Client: The target is acylphosphatase, with this sequence: MIKQIKIKVYGQVQMVMFRDSVRRQAKKLGLTGWVKNEPDDTVQIFAEGDEEGLKELVKWCYNGPVLARVDKIDVEWGEATGKFDKFKIE

The starting nanobody, numbered sequentially along its chain, is: EVQLVESGGGVVQPGGSLRLSCVASRIAVSDSFMAWYRQTPGNQRDWLATILIDGRLLYADSVKGRFTVSRDNAKNTVYLQMNSLRPEDTALYYCRDQLLAYWGQGTLVTVSS

A model of the two together, with the target as the first chain:
């Protein structure tokens, strides 16, 4: 089933290639959407695709790239908009 | 359907301890990211602690050293041990499955003399 997820990642997650790594994982999982750094030092992800692929993205985010330290993640599920055709770094 | 039921809340004096329980149904707590949050009136729910699938424990700075999260897979239960309680810990405490984004109904903790 096609769904939407918003993921907010807290910790030492900026300037550690987090966004590049998310884009690679999302592409591998067939997901669309975007990832960006936020002014509050978090990483925000907006992704759409298959529900199981989205769950795998959340699981991956708790580990992150090698240099990252993830302290917590906030997750919100929703209905897909269908407005994205690729996964971008914003 | 997934249900999360918190218990163990109550009234306790400052400096006291409480242990909260969260019993899950229709999921295994070992297969998800189980978390505790709390909420005071007029405020957003604040994250407190998470136990990851691999057993790693994550804590908010505000409770580190005083609160401990754990789980008992045989009872499908997650616990929050709260020590050295303060009046500012008074809140409605929620259990959450962070992977599937389910919330429990909450259990009230009041720290008052």
């Amino acid at each position: 089933m096609i769904k939407q997820i918003k993921i907010k990642v807290y910790g030492q997650v900026q300037m550690v290639m987090f966004r590049d790594s998310v884009r690679r994982q999302a592409k591998k999982l067939g997901l669309t959407g975007w990832v960006k750094n936020e002014p509050d030092d978090t990483v925000q992800i907006f992704a759409e695709g298959d529900e199981e692929g989205l769950k795998e993205l959340v699981k991956w985010c708790y580990n992150g790239p090698v240099l990252a330290r993830v302290d917590k993640i906030d997750v919100e599920w929703g209905e897909a908009t269908g407005k994205f055709d690729k996964f971008k770094i914003e | 359907e997934v249900q999360l039921v918190e218990s163990g809340g109550g009234v306790v004096q400052p400096g006291g301890s409480l242990r909260l329980s969260c019993v899950a149904s229709r999921i295994a707590v070992s297969d998800s990211f189980m978390a505790w949050y709390r909420q005071t009136p007029g405020n957003q729910r604040d994250w407190l602690a998470t136990i990851l699938i691999d057993g790693r424990l994550l804590y908010a700075d505000s409770v580190k050293g005083r609160f401990t999260v754990s789980r008992d897979n045989a009872k499908n239960t997650v616990y929050l041990q709260m020590n050295s309680l303060r009046p500012e810990d008074t809140a409605l405490y929620y259990c959450r499955d962070q992977l599937l984004a389910y919330w429990g109904q909450g259990t009230l903790v009041t720290v008052s003399s």

Consultant: All structures and binding outcomes here are computed predictions, and none has been measured.

Client: What does R56K/L99E do to the nanobody?

Consultant: It ranks far lower than the starting design, our first reference. In that design, R56 in CDR2 hydrogen-bonds to the target's N63. L99 in CDR3 rests against the target's K55 and V58, and its backbone hydrogen-bonds to the target's W77. The variant cannot be placed reliably. Lysine may not reach N63, and glutamate puts a charge beside a hydrophobic valine, so either mutation could be responsible.

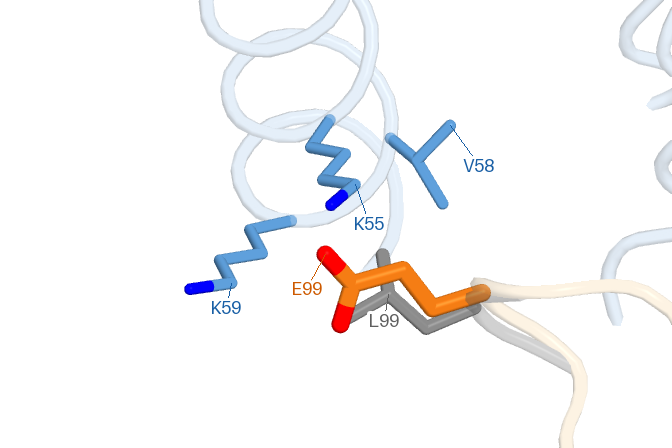
L99E is laid onto the earlier pose near target K55, V58 and K59, with the old side chain gray, the new one orange and target residues blue. These views use one predicted model apiece and draw its polar contacts as dashes; the description keeps to bonds found in a majority of the models.

Client: How about L99R/L100I, both in CDR3?

Consultant: The predicted effect is strongly negative, with no dependable binding pose. L100 only grazes the target's K55 and W77 in the reference, so I suspect position 99 more. Arginine there would bring positive charge close to the target's K55 and K59.

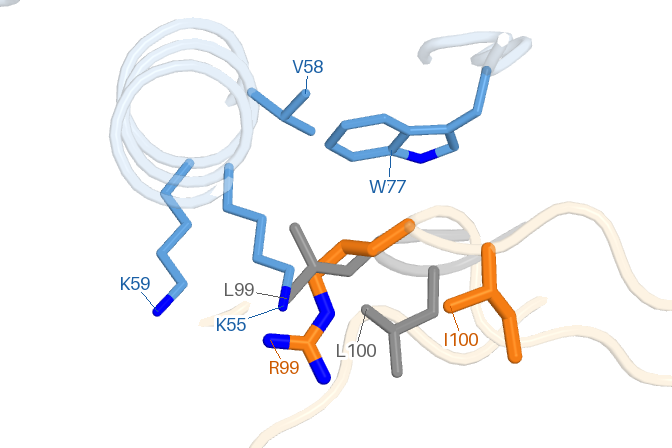
L99R/L100I is overlaid on the earlier pose beside target K55, V58, K59 and W77.

Client: And L99T alone?

Consultant: That is computed to be highly unfavorable, and the pose again becomes uncertain. This time the loss belongs to position 99. Threonine is shorter and more polar than leucine, and probably cannot cover the target's V58 and the hydrocarbon stem of K55.

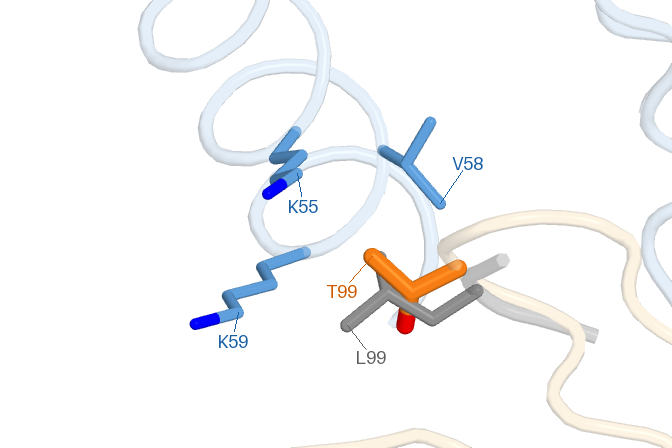
L99T is shown with target K55, V58 and K59.

Client: What happens with R56N/Q98I?

Consultant: It ranks much lower. In the reference, Q98 in CDR3 hydrogen-bonds to the target's Y62 and the backbone of its I73. An isoleucine side chain can do neither, while asparagine at 56 has less reach toward the target's N63 than arginine. No clear pose emerges, and the two effects cannot be separated.

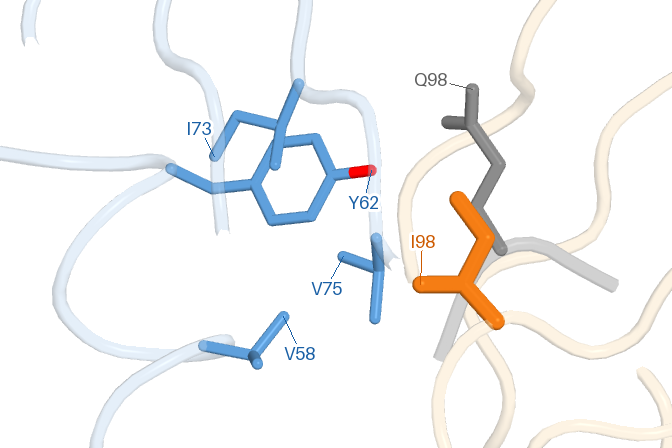
Q98I appears among target V58, Y62, I73 and V75.

Client: What about L52Y in CDR2?

Consultant: The predicted effect is negative, though less severe than in the earlier steps. L52 lies against the target's Y62, and with tyrosine there the nanobody has no trustworthy placement. A broad, rigid ring may fit this spot less well. The starting design remains the reference.

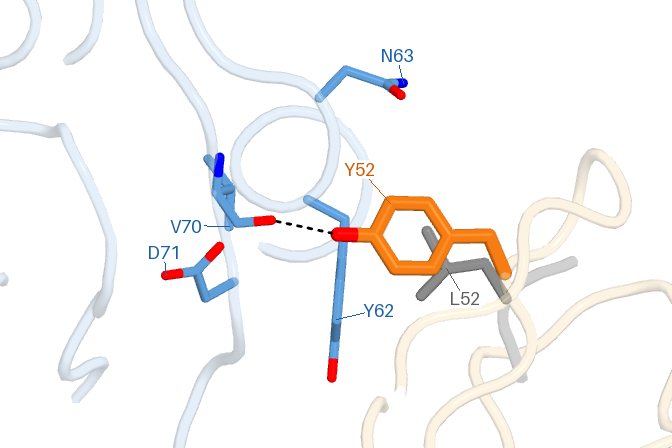
L52Y is drawn with target Y62, N63, V70 and D71.

Client: Where does L99F/A101T land?

Consultant: It ranks far lower, without a well-defined pose. Phenylalanine keeps position 99 hydrophobic, but its shape may not suit the surface leucine covers. A101, also in CDR3, only brushes the target's V75 and W77, and threonine would add a hydroxyl by those nonpolar groups. Either could contribute.

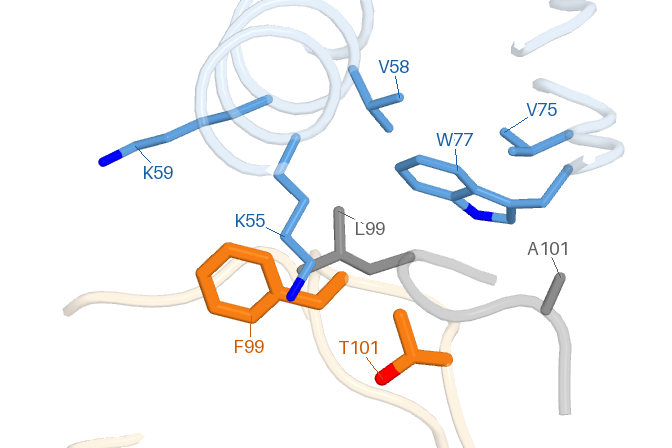
L99F/A101T is shown near target K55, V58, K59, V75 and W77.

Client: What does F33Y/L58N do?

Consultant: It is computed to be favorable and becomes the reference. In CDR1, F33 sat against the target's V58, K59 and Y62, and Y33 keeps the contacts with K59 and Y62. In CDR2, the nanobody's L58 leaned on Y62, whereas N58 hydrogen-bonds to the backbone of the target's D71. That bond may repay the lost packing, but neither mutation is tested alone.

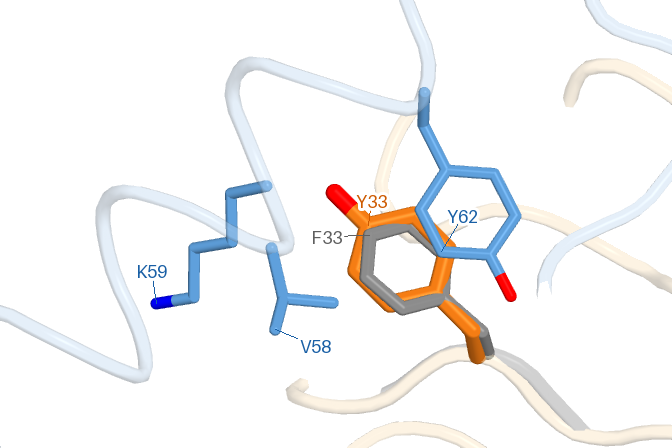
F33Y is pictured beside target V58, K59 and Y62.

Client: And L52R/L100M on top of that?

Consultant: This ranks higher, so both mutations carry forward. R52 still lies against the target's Y62, as leucine did, and adds hydrogen bonds to the backbone of Y62 and V70. Arginine plausibly suits the site because its flexible stem can pack while its tip reaches backbone carbonyls. L100 touched the target's K55, and M100 extends to W77 as well. The nanobody's N58 loses its bond to D71, so that bond is not required for a good ranking.

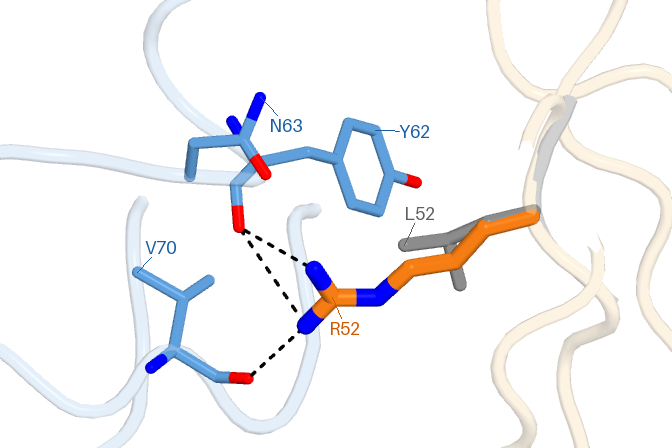
L52R is shown with target Y62, N63 and V70.

Client: How does R96M/L99F fare?

Consultant: The predicted effect is strongly negative, and the pose is unresolved. R96 in CDR3 has just a glancing contact with the target's V75 in this reference. L99 sits on the target's V58 and K59 and keeps its backbone bond to W77. L99F has now appeared in two poorly ranked pairs, which casts suspicion on it without clearing R96M.

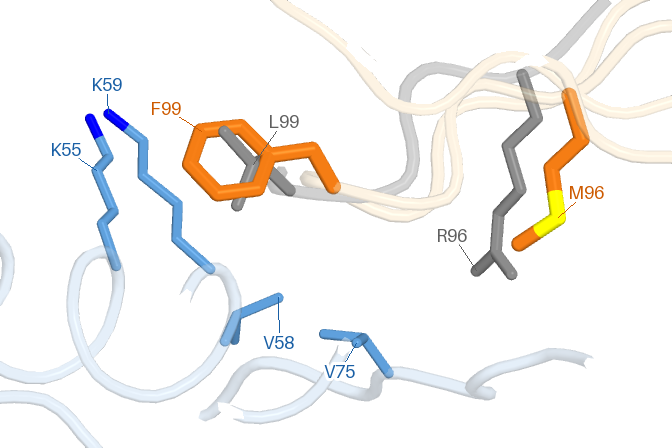
R96M/L99F is drawn near target K55, V58, K59 and V75.

Client: What about R52Y/N58F in CDR2?

Consultant: That is computed to be very unfavorable. Y52 still contacts the target's Y62 and bonds to the backbone of V70, but it lacks arginine's bond to the Y62 backbone. The nanobody's N58 rested on the target's D71, whereas F58 only skims V70 and D71. Both rings seem to engage this area less well, and tyrosine at 52 also did poorly alone.

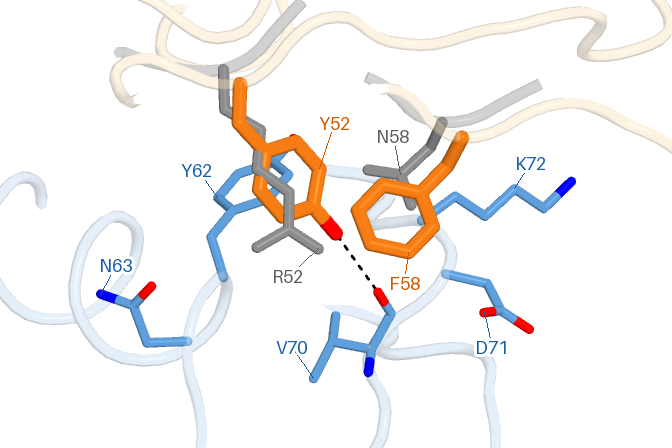
R52Y/N58F appears with target Y62, N63, V70, D71 and K72.

Client: What comes of R56G/L99I?

Consultant: It ranks much lower. Glycine gives up R56's hydrogen bond to the target's N63 and makes no lasting contact. I99 keeps the backbone bond to W77, but lies on the target's K55 and K59 instead of V58 and K59. Branching nearer the backbone may keep it off V58, though the lost N63 bond could matter as much.

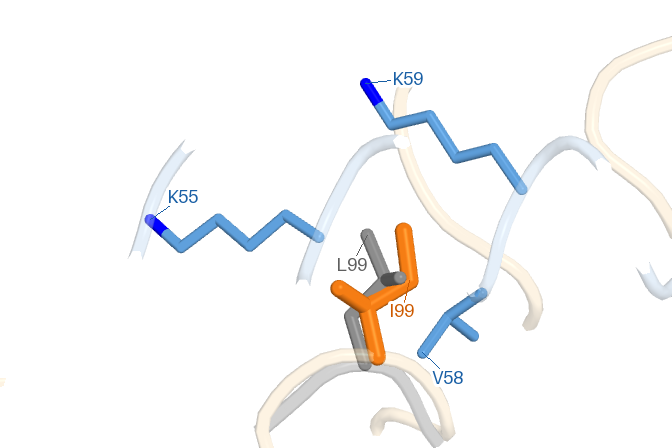
L99I is shown beside target K55, V58 and K59.

Client: And Q98Y/L99V?

Consultant: The predicted effect is large and negative, with no reliable placement. Q98 bonds to the backbone of the target's I73 in the reference, and tyrosine may be too bulky to take its place. Valine shortens the side chain that reaches the target's V58 and K59. Both explanations are plausible.

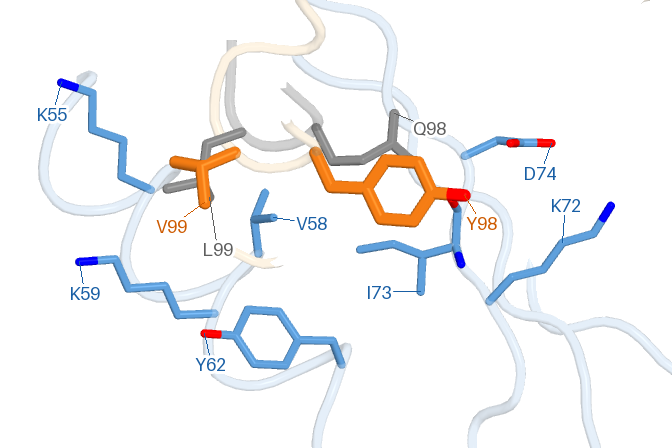
Q98Y/L99V is pictured with target K55, V58, K59, Y62, K72, I73 and D74.

Client: What does Y33E/M100D do?

Consultant: It is computed to be highly unfavorable, and the pose is uncertain. Y33 covers the target's K59 and Y62, while M100 covers its K55 and W77. Acids might seem natural partners for those lysines, but they sacrifice the surface that meets the lysine stems and aromatic rings. That packing is probably worth more here than opposite charge.

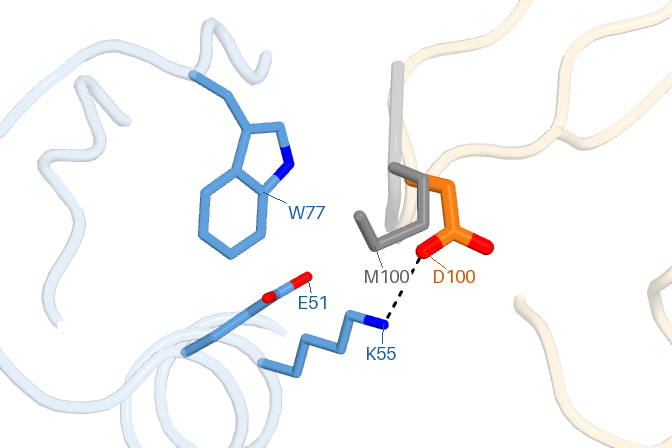
M100D is drawn near target E51, K55 and W77.

Client: How about Q98N alone?

Consultant: It ranks higher and becomes the reference. Asparagine keeps the amide on a shorter side chain. Q98 hydrogen-bonded to the backbone of the target's I73, yet N98 makes only faint contact with Y62, I73 and V75. The contacts do not explain this gain.

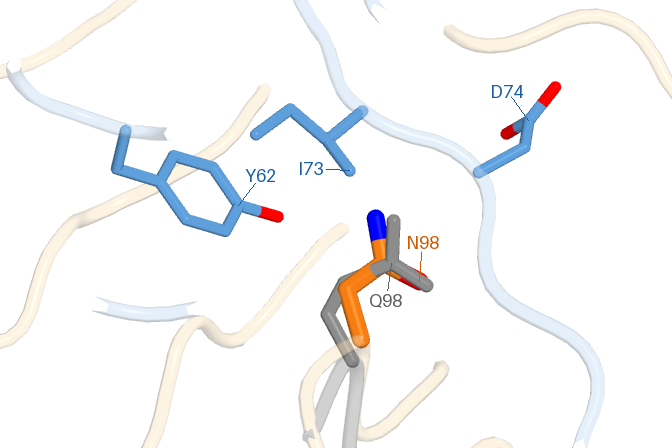
Q98N is shown with target Y62, I73 and D74.

Client: What is the effect of R96K/A101V?

Consultant: The predicted effect is positive, and both mutations are kept. V101 settles against the target's V75 and W77, which alanine only brushed. R96 bonded to the V75 backbone in the preceding reference, while K96 has no persistent target contact. Elsewhere, the nanobody's N98 gains hydrogen bonds to Y62 and the I73 backbone, and its framework Y37 loses one to the target's D74. Added hydrophobic packing and a better seated CDR3 may outweigh the losses, but the credit belongs to the pair.

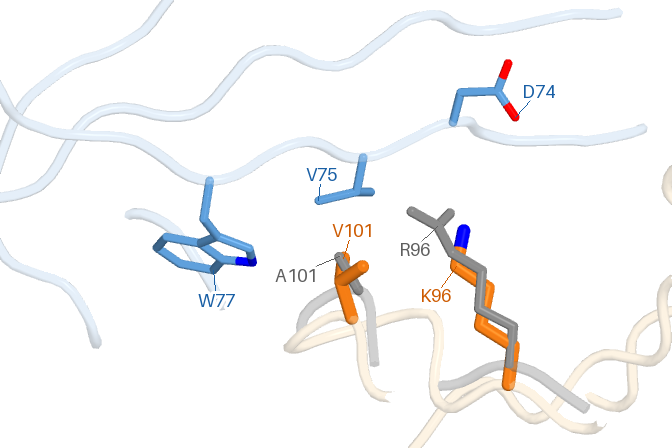
R96K/A101V appears beside target D74, V75 and W77.

Client: And L99W?

Consultant: It ranks far lower. L99 lies across the target's K55, V58 and K59. W99 keeps K55, V58 and the backbone bond to W77, and even adds a hydrogen bond to the K55 backbone, but it leaves K59. The nanobody's I53 in CDR2 also loses K59, and V101 loses W77. The large ring apparently disturbs its neighbors' packing.

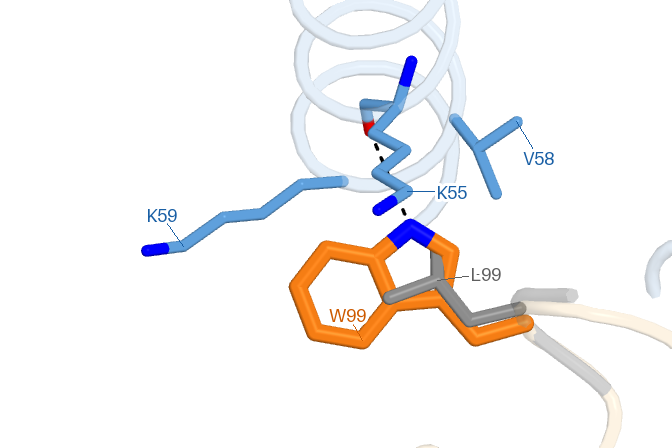
L99W is shown with target K55, V58 and K59.

Client: Which design is best overall?

Consultant: The reference produced by R96K/A101V ranks far higher than the start and has a confidently predicted interface. It carries F33Y/L52R/L58N/R96K/Q98N/L100M/A101V, and its sequence is: EVQLVESGGGVVQPGGSLRLSCVASRIAVSDSYMAWYRQTPGNQRDWLATIRIDGRLNYADSVKGRFTVSRDNAKNTVYLQMNSLRPEDTALYYCKDNLMVYWGQGTLVTVSS

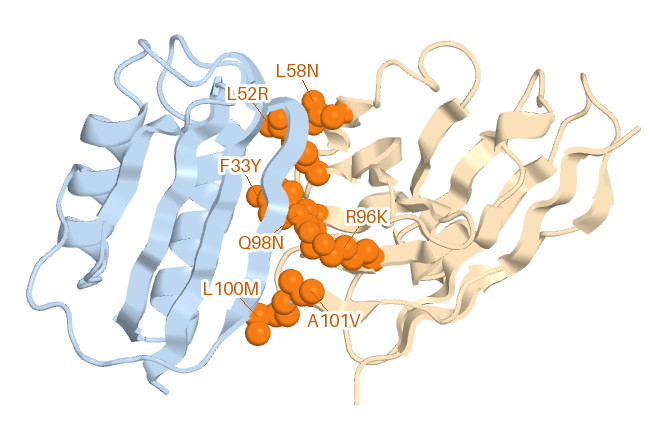
The final complex shows the target in pale blue and the nanobody in pale orange, with side chains that differ from the start as orange spheres.

Client: What does this target want from a binder?

Consultant: The predictions favor close nonpolar packing on the target's helix at K55, V58, K59 and Y62, with hydrogen bonds to the neighboring strand. Leucine at nanobody position 99 is the clearest preference. Every variant replacing it ranks far lower, although only threonine and tryptophan are tested alone. Beside it, M100 and V101 supply hydrophobic cover for the target's K55, V75 and W77, while the small amide of N98 bonds to Y62 and the I73 backbone.

Around the target's Y62, the predictions favor an aromatic side chain at nanobody position 33 and a long hydrogen-bond donor, arginine, at 52, though the evidence for both comes from paired mutations. The nanobody's I53, N58 and framework W47 add packing on the target's K59, D71 and K72, respectively. R56 is worth keeping for its bond to the target's N63, but it is never changed alone.

The predictions discourage tyrosine at nanobody position 52 and either shrinking or enlarging L99. More tentatively, they argue against charge at 99, bulky or nonpolar side chains at 98, and acids at 33 and 100 in place of residues that pack against the target's lysines.